# Reading an antibody interface on a bacterial VOC family protein

The starting design is an antibody Fv modelled against a VOC family protein from Pseudomonadota. Every structure and binding outcome here is a prediction, with no experimental measurement behind it.

The target sequence: MSREQQRRNLPVWFEIPVSDMPRAIRFYEILFQSSLIRQNAGPMDLAVFPRRDEGGTTGCLARGEMLKPGSDGTVVYLNADPLLDQALERVRAAGGEVLVPRTELPDDIGCFALFRDCEGNRIGLHALA

The starting design: VH: DVQLQESGPSLVKPSQTLSLTCSVTGDSIINNEWSWIRKFPGNRLEYMGYVFSEEEKSYNPSLKSRISITRDTSKNQYYLDLNSVTTEDTATYYCANLSRGYWGQGTLVTVSA VL: DIVLTQSPATLSVTPGNSVSLSCRASQSILLFLHWYQQKSHESPRLLIKYANMLMSGIPSRFRGRGRGTRFRLSINSVETEDFGMYFCQQVQDDNYTFGGGTKLEIK

This is the structural model for those sequences.
């Protein structure tokens, strides 16, 4: 973990479990319009999301013995700026399923949605618009 | 900057094994997928396969019975072995990191008696 | 196997004009298609990932469109540096099939 991950963010890392790493990489590269960096981390196979700014939190897709894709448990909300509906269209185009469509939040907090990825995980998205 | 360089024989006889080396500088091959692609006379490209780790390799089904892609992380090199070649295997062979768009310059291998 | 059919095989154009190159897949590949350019004596260059994601450093006159089985690469106002071979590649599965190519040449 780099020194940038030690800044003000409570979460410093996240992992999205996957069983078919090449398929999952293709899905998330379409969703976020960016390239993931695939890494061999010993018993773990990772695909790391690029940081959007210095000191910001990032995370990875992860394949390992103890990691099982699924729709239960903790939901991570990923940054879908600038436009949430455009990210949701990319979810659909890449073969994912929108579970909760764009939903406005009060007090200029923005909007969110939930989707099921190509691995069956339930993932959140948030954007200001 | 990442550079890939193919090396190996330019002439191989039919029925022999074609063996090529890709030397990588500027990045470690322990990460990412590392591929072999070939271009036939007439400009047709064919994906051959990749290696990510000892447990994860993927090969073109048409080549699966005679191809092997391996790596040596201590030398930062990965390799192509293609068994039982025929004249139809004459092509320019490229090593590549497809996801990042890095390609070697290519090496022409002619299979001829 | 997924077969990609590119058309036309050769396209002659005067610099300054716009062109569109076609790639047809034998089955739906959603957005899982890449476009490459290969000039004489050079290695292939990745232009577009996933049908429409323009790679860094590639001029904005290049544009990818399509999904499913039909895809197009457009070049608005062709420049002399754009002549060469163009290939599509499907990346839906691990057998990354290439199309047969379109040669873009000066008219």
């Amino acid at each position: 973990m780099s020194r940038e991950q030690q800044r003000r963010n409570l979460p410093v890392w996240f992992e999205i479990p996957v069983s078919d790493m090449p398929r999952a990489i293709r899905f998330y590269e379409i969703l976020f319009q960016s390239s993931l960096i695939r890494q061999n981390a010993g018993p773990m196979d990772l695909a790391v999301f690029p940081r959007r700014d210095e000191g910001g939190t990032t995370g990875c897709l992860a394949r390992g013995e103890m990691l099982k894709p699924g729709s239960d448990g903790t939901v991570v909300y990923l940054n879908a700026d600038p436009l949430l509906d455009q990210a949701l269209e990319r979810v659909r185009a890449a073969g994912g399923e929108v579970l909760v469509p764009r939903t406005e939040l009060p007090d200029d907090i923005g909007c969110f949605a939930l989707f099921r990825d190509c691995e069956g995980n339930r993932i959140g998205l948030h954007a200001l618009a | 900057d990442v550079q890939l360089q193919e090396s190996g024989p330019s002439l191989v006889k039919p029925s022999q094994t074609l063996s090529l080396t890709c030397s990588v500088t500027g990045d470690s091959i322990i990460n990412n997928e590392w591929s072999w692609i070939r271009k036939f006379p007439g400009n047709r490209l064919e994906y051959m396969g990749y290696v990510f780790s000892e447990e994860e390799k993927s090969y073109n089904p048409s080549l699966k019975s005679r191809i092997s892609i391996t790596r040596d992380t201590s030398k930062n090199q990965y390799y192509l072995d293609l068994n039982s070649v025929t004249t139809e295997d004459t092509a320019t062979y490229y090593c590549a990191n497809l996801s990042r768009g890095y390609w070697g310059q290519g090496t022409l291998v002619t299979v001829s008696a | 196997d997924i077969v990609l059919t590119q058309s036309p095989a050769t396209l002659s154009v005067t610099p300054g004009n716009s062109v569109s190159l076609s790639c047809r897949a034998s089955q739906s590949i959603l957005l899982f298609l890449h476009w490459y350019q290969q000039k004489s004596h050079e290695s292939p260059r990745l232009l577009i990932k996933y049908a429409n994601m323009l790679m860094s450093g590639i001029p904005s006159r290049f544009r990818g469109r399509g999904r499913g089985t039909r895809f197009r690469l457009s070049i608005n106002s062709v420049e002399t540096e754009d002549f060469g071979m163009y290939f599509c590649q499907q990346v839906q599965d691990d057998n990354y099939t290439f199309g047969g190519g379109t040669k873009l040449e000066i008219k």

Residues are numbered sequentially along each chain, not by an antibody numbering scheme. The light chain sits on the target's helices, touching Arg26, Glu29 and Ile30 on one and Glu89 and Ala93 on another. The heavy chain meets the target's strands, around Arg38, Gln39, Asn40, Asp45 and Arg63. Each design is compared with the incumbent, the best one so far, and its substitutions carry forward only if it takes over.

## The light chain against the helices

Does the light-chain L30Q + Y50M design lose affinity for the target? Yes, the predicted loss is large. In the incumbent, Leu30 in CDR-L1 only grazes target Ala93, Ala94 and Gly95. Tyr50 in CDR-L2 rests against target Arg26, Glu29 and Ile30 and hydrogen-bonds to Glu29. The new design has no reliable pose. Methionine lacks both ring and hydroxyl, making it the likelier culprit, but the substitutions are not tested separately.

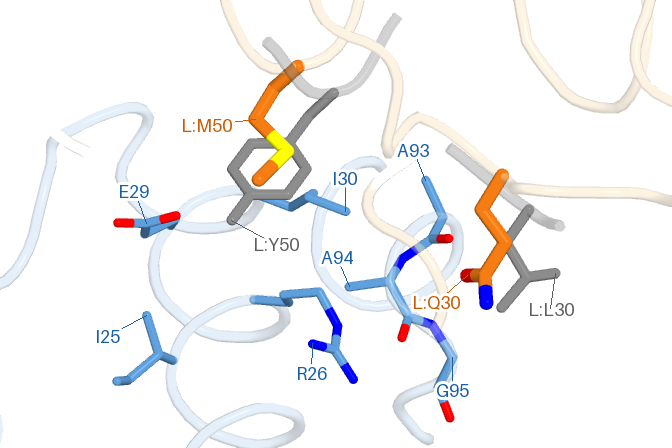
Light-chain L30Q + Y50M near target Arg26, Glu29, Ile30 and Ala93, with old side chains gray, new ones orange and target residues blue. Only one of the repeated predictions is pictured each time, with dashes for its possible hydrogen bonds; only those that persist from model to model count as bonds in the text.

## The heavy-chain loops and the strands

Does heavy-chain R100I reduce binding? No, predicted binding holds. Neither arginine nor isoleucine makes a lasting target contact from this CDR-H3 position, which probably explains why trading charge for a greasy side chain matters so little.

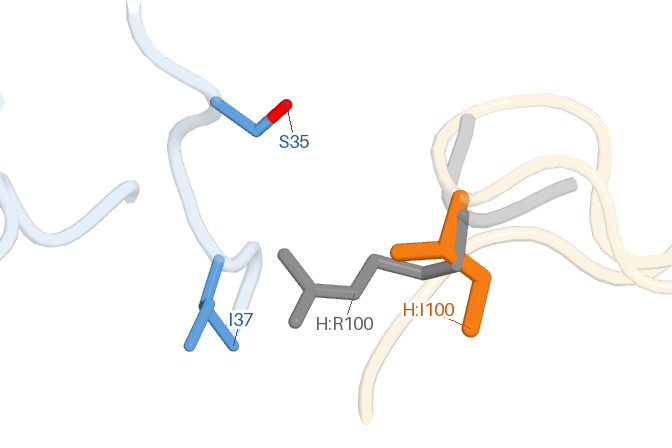
Heavy-chain R100I with target Ser35 and Ile37.

Does heavy-chain N31D affect how the antibody binds? It doesn't appear to in the model. Like Asn31, the similarly shaped aspartate in CDR-H1 lies against target Gln39 and hydrogen-bonds to the backbone of Asn40. The added charge brings no evident benefit.

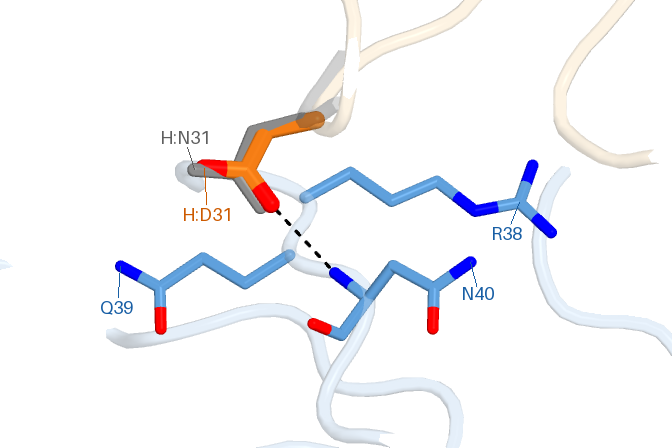
Heavy-chain N31D beside target Arg38, Gln39 and Asn40.

Is binding impaired by heavy-chain N32T? No, it is predicted to be preserved. Asn32 in CDR-H1 shares a backbone-to-backbone hydrogen bond with target Arg38, whereas threonine has no steady contact. The salt bridge from heavy-chain Glu33 to Arg38 disappears too. The contacts don't explain why these losses are tolerated.

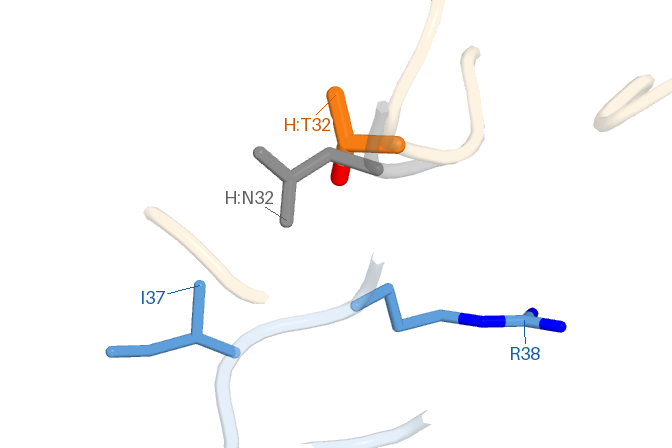
Heavy-chain N32T beside target Ile37 and Arg38.

Would heavy-chain N31S improve, impair or maintain binding? It likely maintains it, by the prediction. The shorter serine gives up the hydrogen bond to target Asn40 and only brushes Arg38 and Gln39, suggesting that Asn31's contacts contribute little. The starting design remains the incumbent.

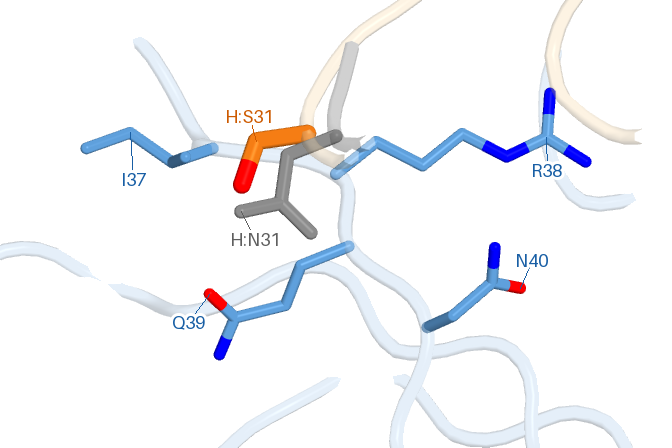
Heavy-chain N31S with target Ile37 through Asn40.

## CDR-L1 between the helices

Should light-chain F32Y be avoided? No, it boosts predicted binding. Phe32 lies against target Arg26 and Ile30. Tyrosine keeps those contacts and also reaches Ala94, touching it and hydrogen-bonding to its backbone. The added hydroxyl plausibly ties the ring to a second helix without sacrificing the existing fit. This design becomes the incumbent.

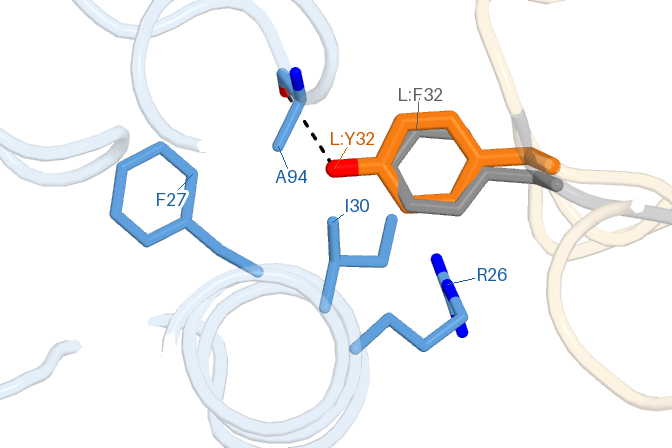
Light-chain F32Y among target Arg26, Phe27, Ile30 and Ala94.

Does the light-chain L31E design lose affinity? No, its computed affinity is preserved. Leu31 touches target Ile30 and Ala93, while glutamate keeps only Ala93, which light-chain Arg67 now contacts as well. A large hydrophobic side chain seems unnecessary here, but the incumbent stays.

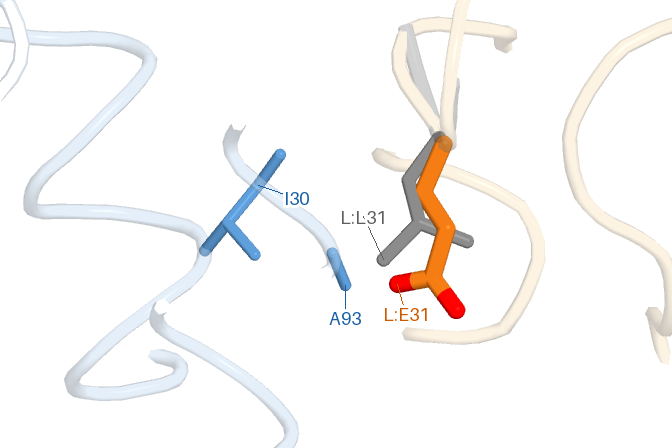
Light-chain L31E next to target Ile30 and Ala93.

## Around the target's charged residues

Does heavy-chain F52H + light-chain V91K reduce binding? Yes, the model has it falling sharply. Phe52 in CDR-H2 covers target Arg38, Gln39, Asn40 and Asp45. The smaller, more polar histidine touches only Arg38, though it hydrogen-bonds to it. In CDR-L3, Lys91 retains Val91's backbone hydrogen bond to target Arg26 but no longer packs against it.

The salt bridge from light-chain Asp94 to Arg26 also goes, as does the packing of heavy-chain Glu33 on Arg38 and of light-chain Tyr32 on Ala94. Reduced coverage of the strands and a positive charge near Arg26 could each hurt, and this design cannot separate them.

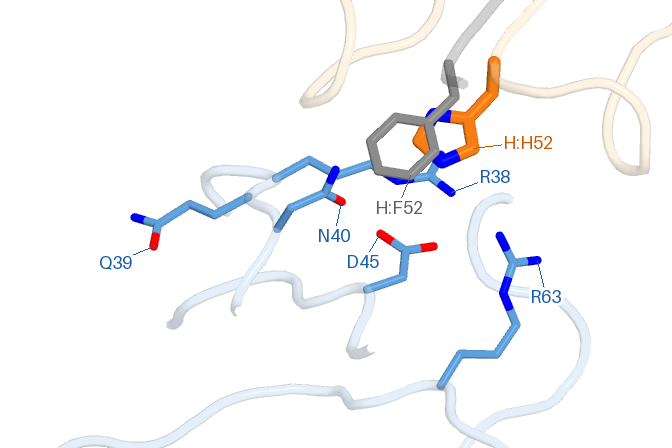
Heavy-chain F52H with target Arg38, Gln39, Asn40, Asp45 and Arg63.

Does light-chain K49Y affect binding? It seems to: predicted binding weakens greatly. Lys49 belongs to the framework, yet it forms a salt bridge with target Glu29. With tyrosine there, the model finds no convincing pose. Losing the charge pair is a likely cause, though the bulky ring may also fit poorly.

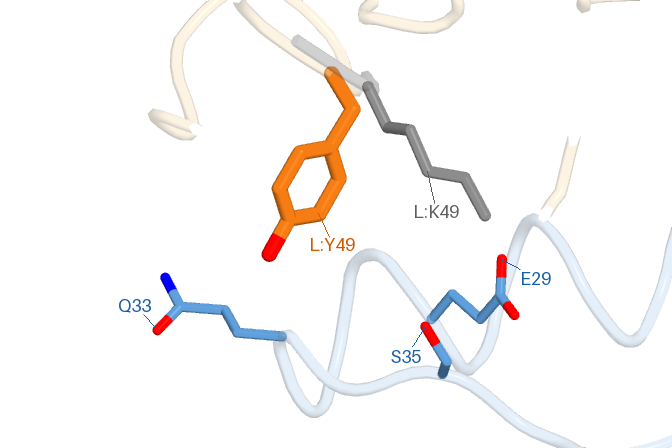
Light-chain K49Y near target Glu29, Gln33 and Ser35.

Is binding impaired by heavy-chain E56N? No, the prediction is about the same. Glu56 in CDR-H2 forms salt bridges with target Arg38 and Arg63 but sits near the like-charged Asp45. Asparagine gives up the bridges and hydrogen-bonds to Asp45, while heavy-chain Asn32 loses its backbone bond to Arg38. Relief from repulsion may offset the lost attraction on this mixed-charge patch.

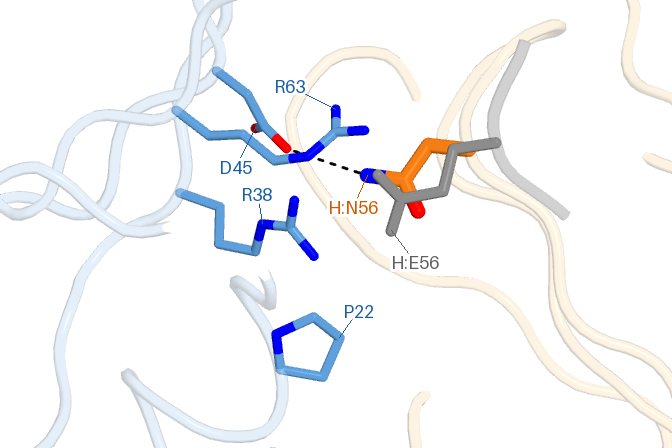
Heavy-chain E56N with target Arg38, Asp45 and Arg63.

Would light-chain Y32R + Y50R improve, impair or maintain binding? It likely impairs it severely, according to the model. The incumbent's tyrosines both lie against target Arg26 and Ile30, with hydrogen bonds to Ala94 and Glu29 respectively. The arginine design yields no dependable pose. Replacing the rings with positive charges near Arg26 plausibly spoils both shape and electrostatics, though neither substitution can be blamed alone.

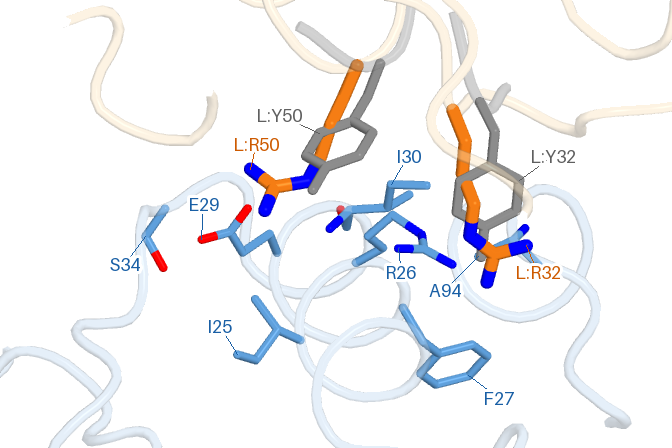
Light-chain Y32R + Y50R, overlaid on the incumbent's pose, with target Arg26, Glu29, Ile30 and Ala94.

## Loop positions across both chains

Should light-chain D93E be avoided? Not necessarily; it is predicted to be neutral. Asp93 in CDR-L3 just skims target Arg26, and the longer glutamate makes no consistent contact. Being near an arginine does not guarantee a useful salt bridge.

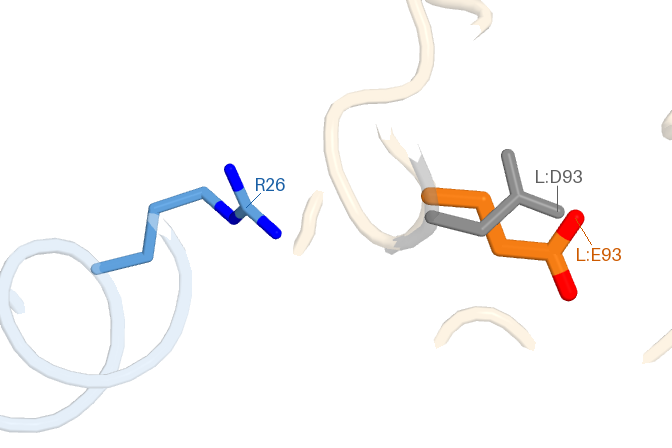
Light-chain D93E with target Arg26.

Does the heavy-chain I30V design lose affinity? No, affinity is expected to hold. Both side chains make only glancing contact with target Asn40, so trimming a carbon from this CDR-H1 residue probably removes little. The F32Y design is still the incumbent.

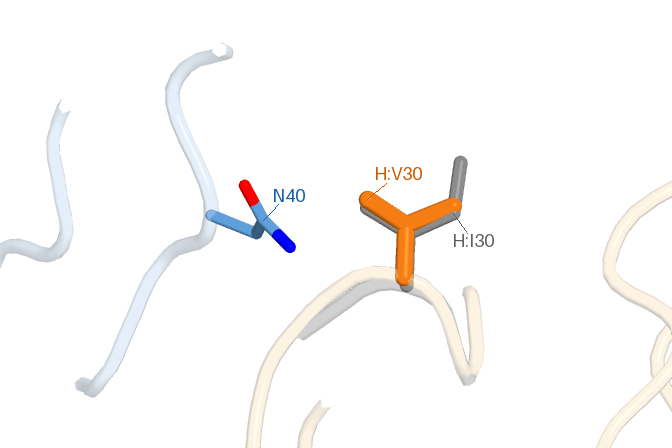
Heavy-chain I30V near target Asn40.

Does heavy-chain N31R reduce binding? No, it increases it in the model. Arginine abandons Asn31's contacts with target Gln39 and Asn40 and lies against Ile37. Heavy-chain Asn32 gains another hydrogen bond to the backbone of Arg38, although heavy-chain Glu33 stops packing against that residue.

Aspartate and serine were neutral at this position, so the benefit may come from a side chain long enough to reach Ile37, or from the accompanying shift in its neighbor. No salt bridge appears for the new arginine. This design becomes the incumbent.

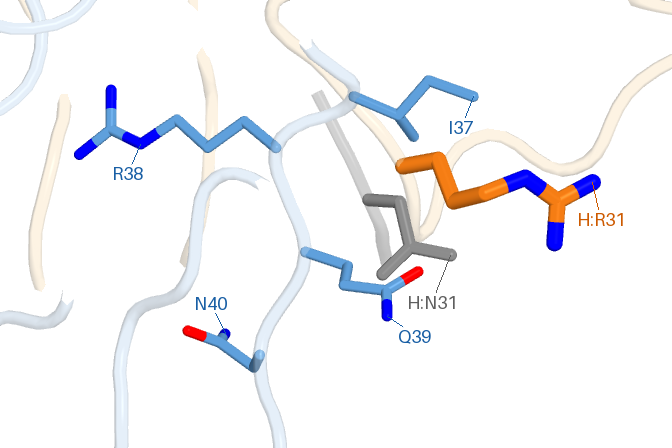
Heavy-chain N31R beside target Ile37, Arg38, Gln39 and Asn40.

Does heavy-chain E56D + light-chain L31A affect binding? It seems to: predicted binding improves. Asp56 keeps glutamate's salt bridges to target Arg38 and Arg63 and remains close to Asp45. Ala31 loses leucine's contact with target Ile30, but it stays against Ala93 and adds a backbone-to-backbone hydrogen bond there. Light-chain Arg67 also settles against Ala93, while light-chain Asp94 loses contact with target Pro22.

A small side chain may let CDR-L1 approach the helix more closely, but neither substitution is tested alone, so the credit goes to the pair. Both carry forward.

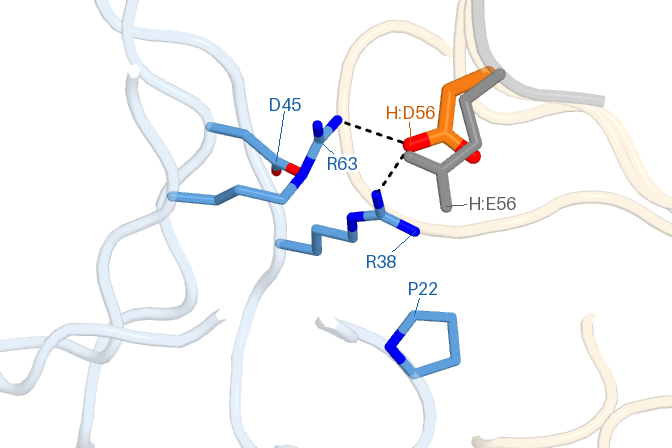
Heavy-chain E56D with target Pro22, Arg38, Asp45 and Arg63.

## The complex as a whole

The best design combines heavy-chain N31R + E56D with light-chain L31A + F32Y. It is predicted to bind far better than the start, and its interface is modelled with confidence.

Its sequence: VH: DVQLQESGPSLVKPSQTLSLTCSVTGDSIIRNEWSWIRKFPGNRLEYMGYVFSEEDKSYNPSLKSRISITRDTSKNQYYLDLNSVTTEDTATYYCANLSRGYWGQGTLVTVSA VL: DIVLTQSPATLSVTPGNSVSLSCRASQSILAYLHWYQQKSHESPRLLIKYANMLMSGIPSRFRGRGRGTRFRLSINSVETEDFGMYFCQQVQDDNYTFGGGTKLEIK

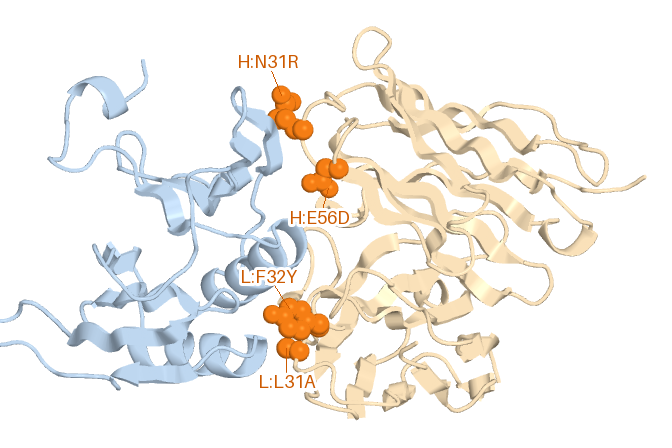
The final complex, with the target pale blue, the binder pale orange and side chains that differ from the start shown as orange spheres.

## What this target wants

On the helices, the predictions favor aromatic rings over target Arg26 and Ile30. Light-chain Tyr32 supplies one and reaches the backbone of Ala94, while light-chain Tyr50 supplies another and bonds to Glu29. They also favor keeping light-chain Lys49 opposite Glu29. The best design retains light-chain Val91 and Asp94 at Arg26, pairs light-chain Arg67 with target Glu89, and has a small residue at light-chain position 31 against Ala93.

On the strands, the favored arrangement has a long side chain, here arginine, at heavy-chain position 31 reaching target Ile37, and heavy-chain Phe52 spread across Arg38 to Asn40 and Asp45. An acid at heavy-chain position 56 suits Arg38 and Arg63, though asparagine is tolerated. Heavy-chain positions 30 and 100 and light-chain position 93 make little contact and are indifferent to the substitutions tried.

The models argue against giving up the Lys49 charge pair. They also caution against removing the interface's aromatic rings or placing positive charges beside target Arg26, although that evidence comes from paired substitutions.